Mutational analysis of a nanobody designed against a Dyella DUF2384 protein

The target was a DUF2384 domain-containing protein from Dyella.

Target sequence: MKIHPPLNCVVPPPATIGTIWELARKIEPDAFAAMHWYRHVPITELGNLSARQLVAQGQAESVVTFLESIYFGDRG

Starting nanobody sequence: QVKLEESGGGLVQAGGSLRLSCAASGRTLSINRMGWFRQTPGKERELVAAIRIIFGSTHYADSVKGRFTISRDNAKSTVYLQMNSLKPEDTAVYYCAAQLGRGGFDYWGPGTQVTVSS

Predicted structure:
Amino acid sequence: MKIHPPLNCVVPPPATIGTIWELARKIEPDAFAAMHWYRHVPITELGNLSARQLVAQGQAESVVTFLESIYFGDRG
Amino acid sequence: QVKLEESGGGLVQAGGSLRLSCAASGRTLSINRMGWFRQTPGKERELVAAIRIIFGSTHYADSVKGRFTISRDNAKSTVYLQMNSLKPEDTAVYYCAAQLGRGGFDYWGPGTQVTVSS
Repeated sequence: MKIHPPLNCVVPPPATIGTIWELARKIEPDAFAAMHWYRHVPITELGNLSARQLVAQGQAESVVTFLESIYFGDRG
Repeated sequence: QVKLEESGGGLVQAGGSLRLSCAASGRTLSINRMGWFRQTPGKERELVAAIRIIFGSTHYADSVKGRFTISRDNAKSTVYLQMNSLKPEDTAVYYCAAQLGRGGFDYWGPGTQVTVSS
């Protein structure tokens, strides 16, 4: 089921595969290594699912948050 | 805050092998890279090997390529440096270091001495 917030609220845009890819590439310049990770590498902190699996389950935002914690170096 | 603790240093004969370990604790989720640096008296600290924790890609100094291997355990809180075919010039204090986010390597262990005798 798709859920989208009303545009009249201050709500950040939903995460996308493109956003995940941009963040992954900022962290990992080797496109092959980034793609391998996206497709195959389980993320322990997110239930041992790969980024691809999380996106397929509608949890792309969790992947974005995870990558942001690494790219920015903090959670708050 | 991240705390790093090295182990596995010591005295070894040339041609031998040694495995260093570095355990990370604290805000380990935010670690982008971990690596090993080494320093001899009178020289600048040099990067030996680094690994991107999530993506697994590695980098090695030319002087150690083919002899040293950096790796990480599945829990991603410990990294290792397997050092093979050791030479006297590998003698140094080896430091584990961590990079959080886009910063430099800002978190350091106390270091462990590696001495390679001829």

All structures and binding outcomes here are model predictions, and experiments might show otherwise.

1. R52T replaced a binder CDR2 arginine that lay against target E28, formed a salt bridge with it and hydrogen-bonded to the backbone of target I27. Predicted affinity was far lower than for the starting design, which remained the parent. The mutant could not be placed reliably on the target. Threonine is short and uncharged, so it probably could neither reach the backbone nor pair with the glutamate's charge.

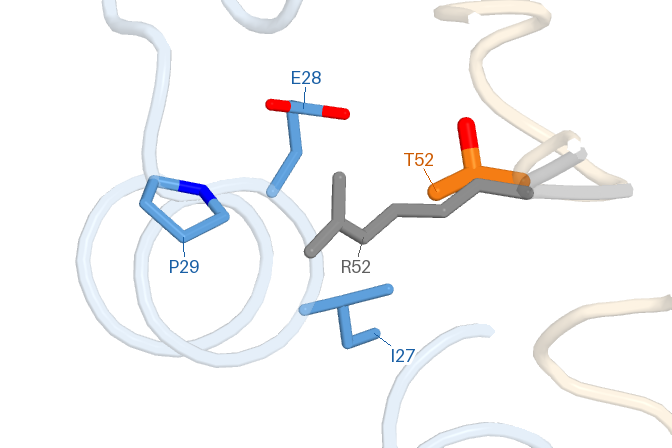
Binder R52T near target I27, E28 and P29, with the old side chain in gray, the new one in orange and target residues in blue. These views use one predicted model apiece and draw its polar contacts as dashes; the text counts only contacts that most of the models share.

2. N32Y+I54N+G101S+R102S altered all three binder CDRs. N32 had rested on target I70, and I54 on target W37, F66 and I70. G101 and R102 had made backbone hydrogen bonds with target I70 and Y71, respectively, and R102 also lay against target Y71 and F72. The mutant was a much poorer predicted binder. No dependable pose emerged. A polar asparagine facing hydrophobic helical residues may have contributed, but the mutations were not separated.

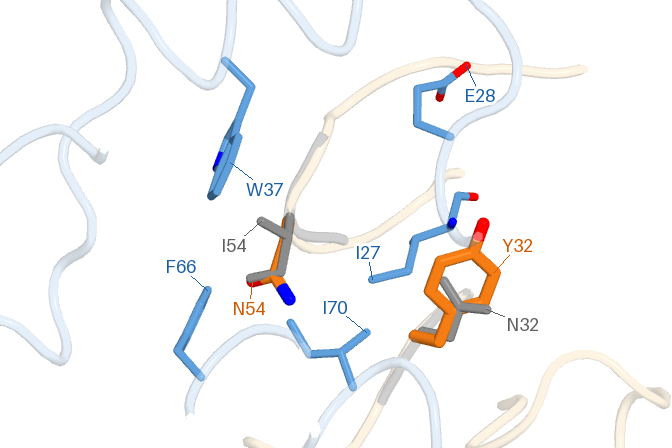
I54N and N32Y, overlaid on the parent's pose, with target I27, E28, W37, F66 and I70.

3. S30T+S57E changed two binder serines: S30 in CDR1 had touched target G73, and S57 in CDR2 had hydrogen-bonded to target E28. Predicted binding was greatly reduced, and the binding mode became uncertain. Repulsion between the new glutamate and target E28 was a plausible cause, although the threonine could also have mattered.

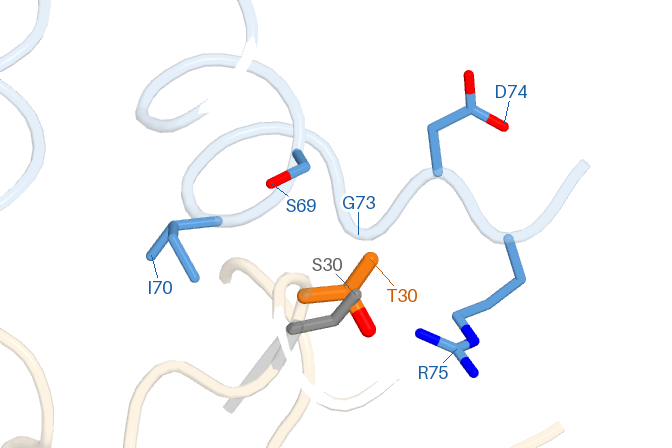
S30T with target S69, I70, G73, D74 and R75.

4. G103N added a side chain at a binder CDR3 position that had no consistent target contact. The mutation was predicted to be neutral and was not retained. The asparagine only grazed target R75, suggesting that this position lay at the margin of the interface.

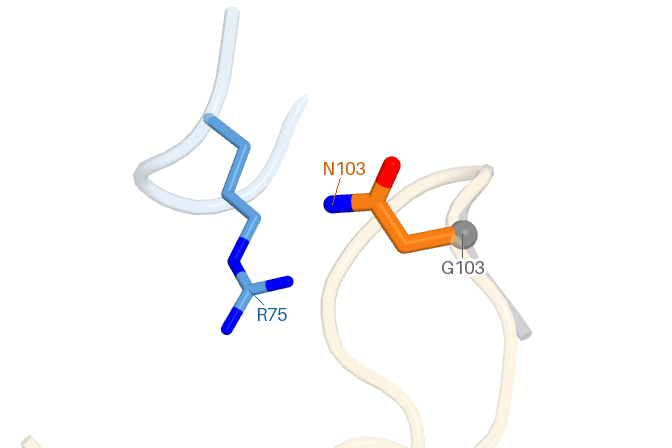
G103N beside target R75.

5. L29Y+R52Y placed tyrosines at binder L29, which had leaned on target E45 from CDR1, and at R52, the partner of target I27 and E28. The mutant underperformed the parent in silico. Its contacts could not be assigned with confidence. Tyrosine cannot preserve the salt bridge, which may explain the loss, though not why it was milder than with R52T.

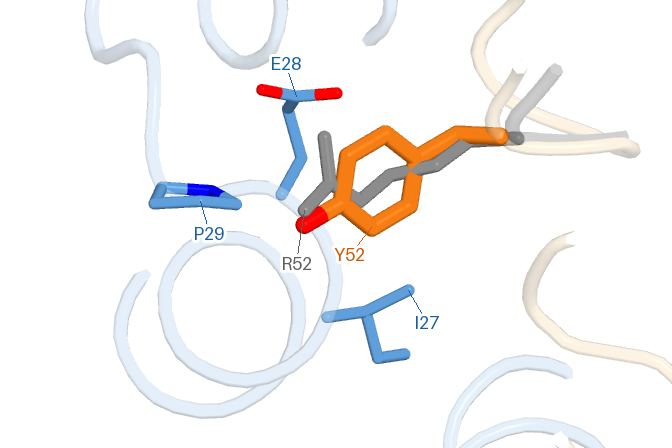
R52Y with target I27, E28 and P29.

6. N32S shortened the binder CDR1 residue that sat against target I70. This was predicted to be deleterious, and the model settled on no clear pose. Serine remains polar but has less reach, so the fit against I70 may have depended on the size and shape of asparagine.

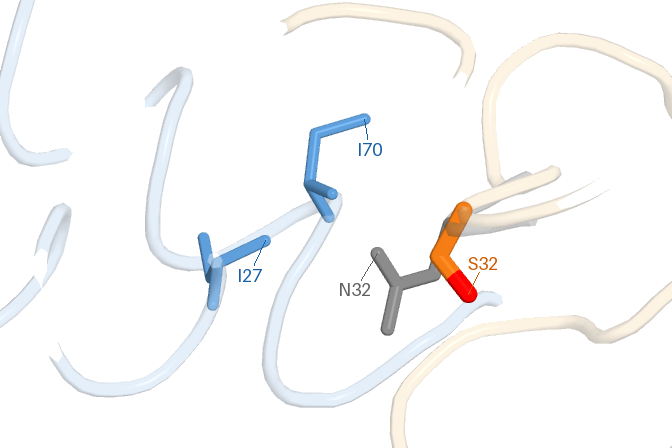
N32S near target I27 and I70.

7. L29F+R52T combined an aromatic replacement for binder L29, the neighbor of target E45, with removal of the arginine that engaged target I27 and E28. Predicted affinity was much lower. No reliable complex was obtained. Because R52T alone had done similar damage, loss of the arginine was a sufficient explanation, and the effect of L29F stayed unknown.

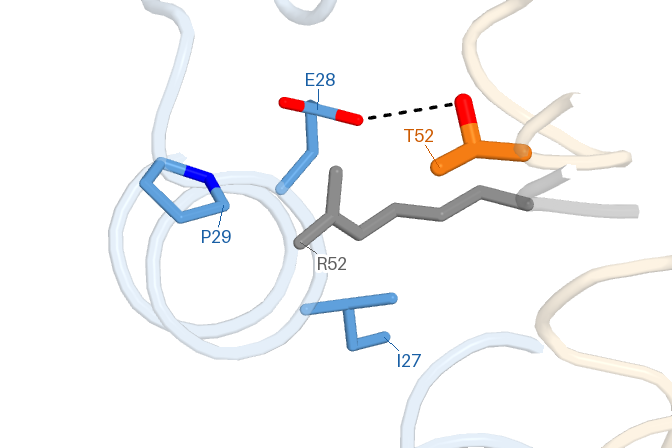
R52T alongside target I27, E28 and P29.

8. S30R introduced a long, positively charged side chain where binder S30 had contacted target G73. The mutant was a better predicted binder and became the parent. R30 hydrogen-bonded to target S69 and lay against S69 and D74. Its reach probably allowed these added contacts, and the acidic surroundings may have suited its charge.

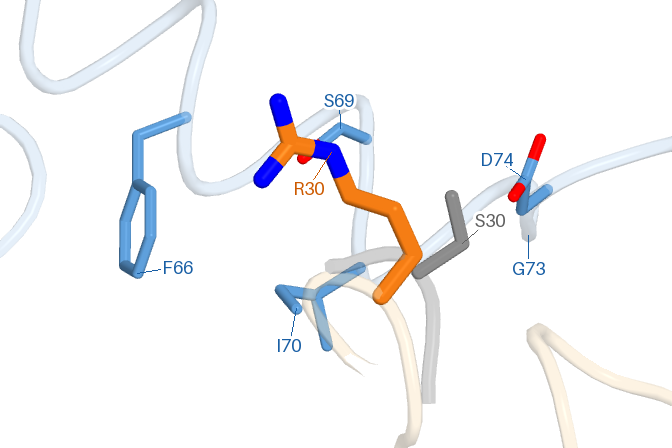
S30R among target F66, S69, I70, G73 and D74.

9. S57T+L100Y changed binder S57, hydrogen-bonded to target E28, and L100 in CDR3, which only brushed target G73 and D74. Predicted binding was improved, and both mutations were carried forward with R30. T57 kept the hydrogen bond and also packed against E28, whereas Y100 remained as peripheral as the leucine. The extra methyl group of threonine was thus the likelier source of the gain, although neither mutation was tested alone.

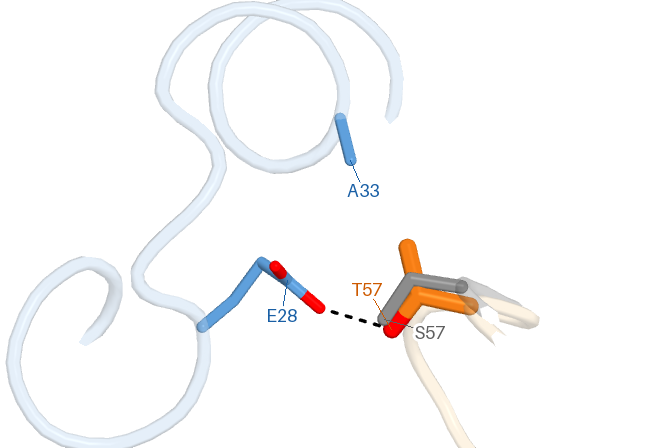
S57T with target E28 and A33.

10. R30S+I54A+Y100L+R102F combined two reversions with two new binder mutations. In the parent, R30 had formed a salt bridge with target E45 and a hydrogen bond with S69, while contacting F66, S69 and I70. I54 had rested on target W37, F66 and I70, and Y100 had skimmed target G73 and D74. R102 had lain against target Y71 and F72, with a backbone hydrogen bond to Y71. The mutant outperformed the parent in silico and replaced it. F102 now packed against target K26, I27 and Y71. A54 touched target F66 and hydrogen-bonded through its own backbone to target W37. S30 bonded to the target S69 backbone and touched G73, while L100 stayed marginal. Elsewhere, binder L29 gained a backbone hydrogen bond to target S69, F55 reached target L67, and framework N74 met target T44, but G101 lost its bond to target I70. The smaller alanine and the new aromatic ring may have let the nanobody settle differently, though this mutant alone could not apportion the gain.

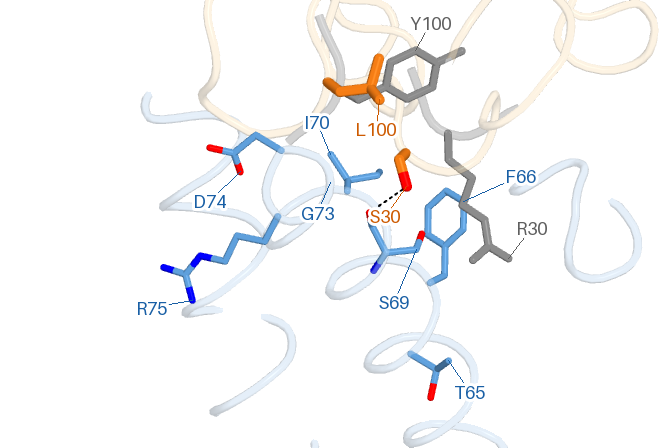
R30S and Y100L with target T65, F66, S69, I70, G73, D74 and R75.

11. N32T put a branched side chain at the binder position that still contacted target I70. Predicted affinity was far lower than for the new parent, and no trustworthy pose was found. Together with N32S, this suggested that a short hydroxyl side chain could not stand in for the asparagine amide, although the contact with I70 did not explain so large a loss.

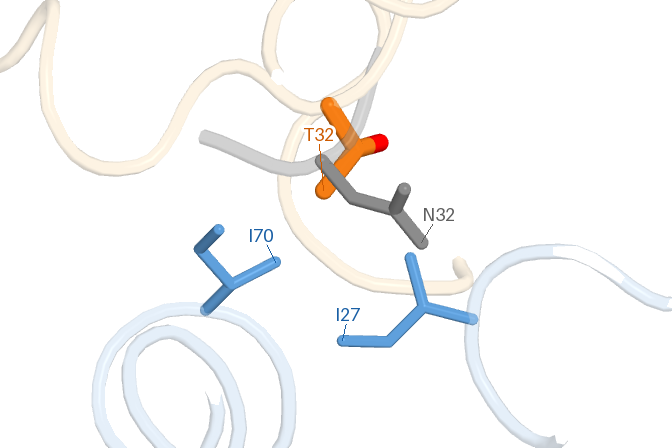
N32T near target I27 and I70.

12. I31T+N32S+F55M+F102Y altered binder I31, in faint contact with target I70, and N32, which sat against it. It also replaced F55 in CDR2, which had contacted target A24, I27, E28, A34, W37 and L67, and F102, which had contacted target K26, I27 and Y71. The combination was predicted to be strongly deleterious. Its placement was unresolved. N32S had already been unfavorable alone, and a flexible methionine may have filled the largely hydrophobic site less well than the ring of F55.

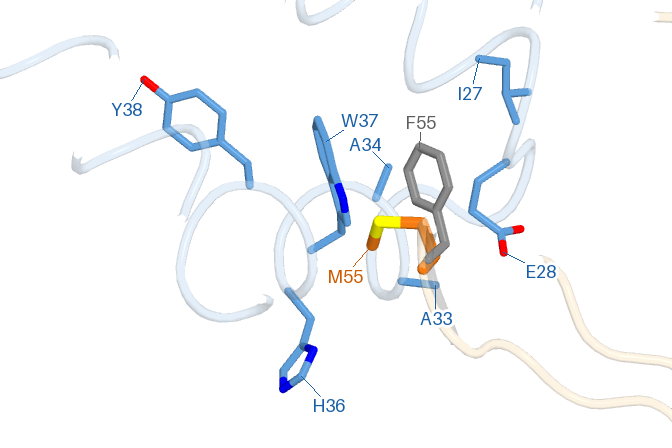
F55M, overlaid on the parent's pose, with target I27, E28, A33, A34, H36, W37 and Y38.

13. N32D+R52K+F55V+F102L changed the binder residues facing target I70 (N32), I27 and E28 (R52), the patch around W37 (F55), and K26, I27 and Y71 (F102). The result was a far poorer predicted binder, with no well-defined pose. Although the substitutions looked fairly conservative, they removed two aromatic rings, gave up arginine's planar hydrogen-bonding group and put a charge beside a hydrophobic residue. Any of these could have contributed.

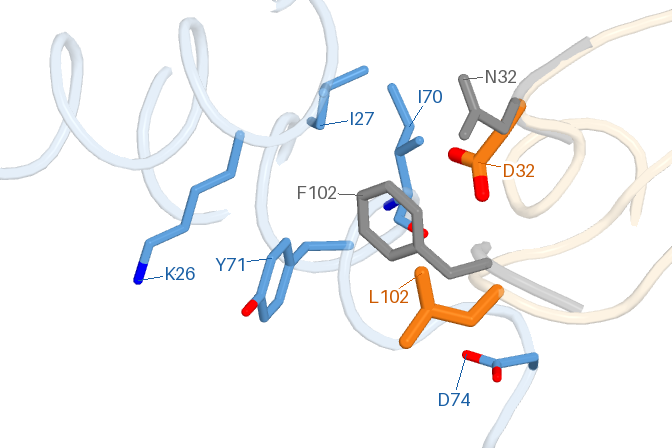
F102L and N32D, superimposed on the parent's pose, with target K26, I27, I70, Y71 and D74.

14. S30T+G101N enlarged binder S30, which had bonded to the target S69 backbone and touched G73, and binder G101, which lightly contacted target I70, Y71, G73 and D74. Predicted binding was sharply reduced. The new contacts could not be established. Crowding near the target's C-terminal segment was possible at either position.

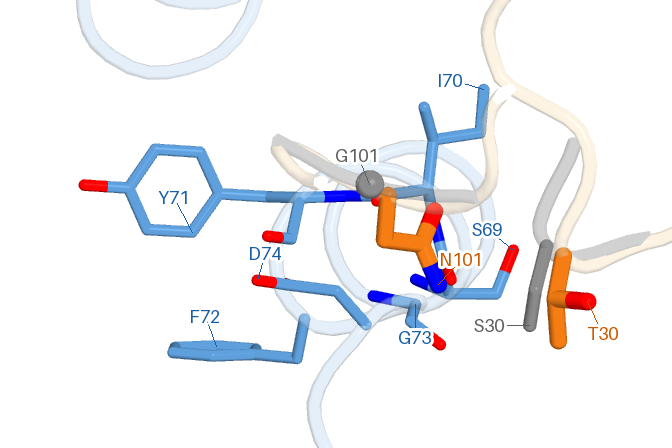
S30T and G101N, overlaid on the parent's pose, with target S69, I70, Y71, F72, G73 and D74.

15. G101N alone replaced the binder CDR3 glycine that skirted target I70, Y71, G73 and D74. The mutant underperformed by a wide margin in silico and lacked a convincing pose. This mutation could therefore account for the preceding result without S30T. The site may have had no room for asparagine, or the loop may have needed a backbone conformation that glycine adopts most easily.

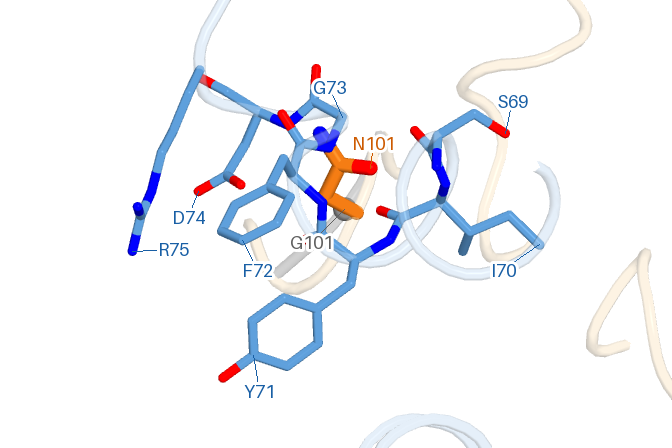
G101N, superimposed on the parent's pose, with target residues S69 through R75.

16. F55N+T57L replaced binder F55, seated among target A24, I27, E28, A34, W37 and L67, and T57, which had touched and hydrogen-bonded to target E28. Predicted affinity was much lower, and the geometry of the complex was uncertain. Both mutations plausibly mismatched their surroundings: asparagine brought a polar group to a mostly nonpolar patch, and leucine had no hydroxyl to offer the glutamate.

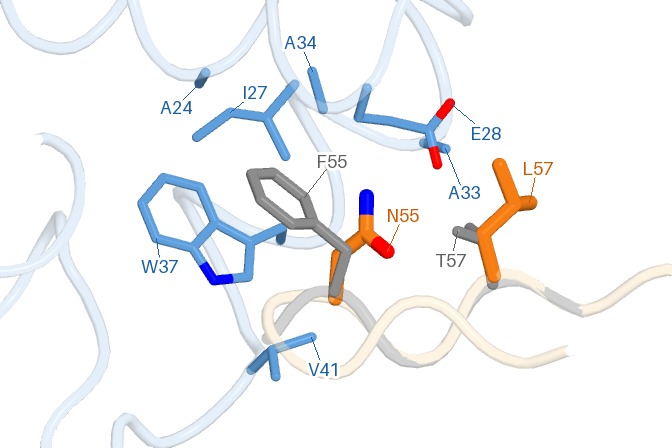
F55N and T57L, overlaid on the parent's pose, with target A24, I27, E28, A33, A34, W37 and V41.

17. F102R restored the original arginine where binder F102 had lain against target K26, I27 and Y71. The reversion was predicted to be highly deleterious, and the parent was kept. R102 again contacted target Y71 and F72, and the backbone hydrogen bonds from R102 to target Y71 and from G101 to target I70 returned. However, binder R27 lost its hydrogen bond to target G73, L29 lost its bond to target S69, and R52 no longer packed against target I27. This single mutation showed that F102 mattered in this background, probably because its ring bridged two helical segments of the target and supported contacts made by the other CDRs.

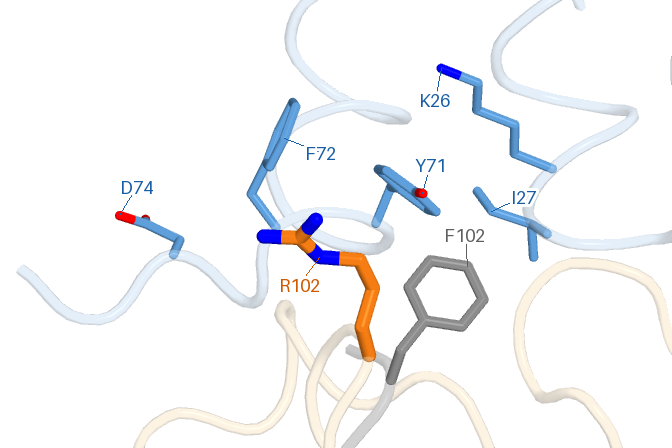
F102R with target K26, I27, Y71, F72 and D74.

The best design overall was mutant 10, which differed from the starting nanobody by I54A+S57T+R102F. It was a far better predicted binder than the start, and its interface was modelled with confidence.

Final nanobody sequence: QVKLEESGGGLVQAGGSLRLSCAASGRTLSINRMGWFRQTPGKERELVAAIRIAFGTTHYADSVKGRFTISRDNAKSTVYLQMNSLKPEDTAVYYCAAQLGFGGFDYWGPGTQVTVSS

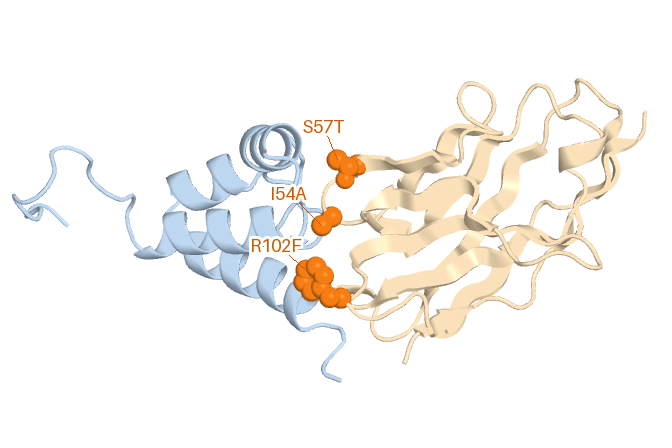
The whole final complex, with the target in pale blue, the binder in pale orange and side chains that differ from the start as orange spheres.

Taken together, the predictions favored a binder with two phenylalanines on the target's helices: F55 in the hydrophobic patch around target I27, A34, W37 and L67, and F102 against target K26, I27 and Y71. Target E28 was best served by arginine at binder position 52 and a small hydroxyl side chain, apparently threonine, at 57. Near target I70, the preferred binder residues were asparagine at 32 and glycine at 101. Alanine at 54 and serine at 30 suited the final arrangement, although neither was isolated there and arginine at 30 had helped earlier. Binder R27, L29 and N74 supplied further contacts whose individual value was untested.

The predictions argued against removing R52, placing serine or threonine at binder position 32, enlarging G101 to asparagine, or returning arginine to 102. On the weaker evidence of combined mutations, they also disfavored nonaromatic residues at 55 and acidic or purely hydrophobic residues at 57.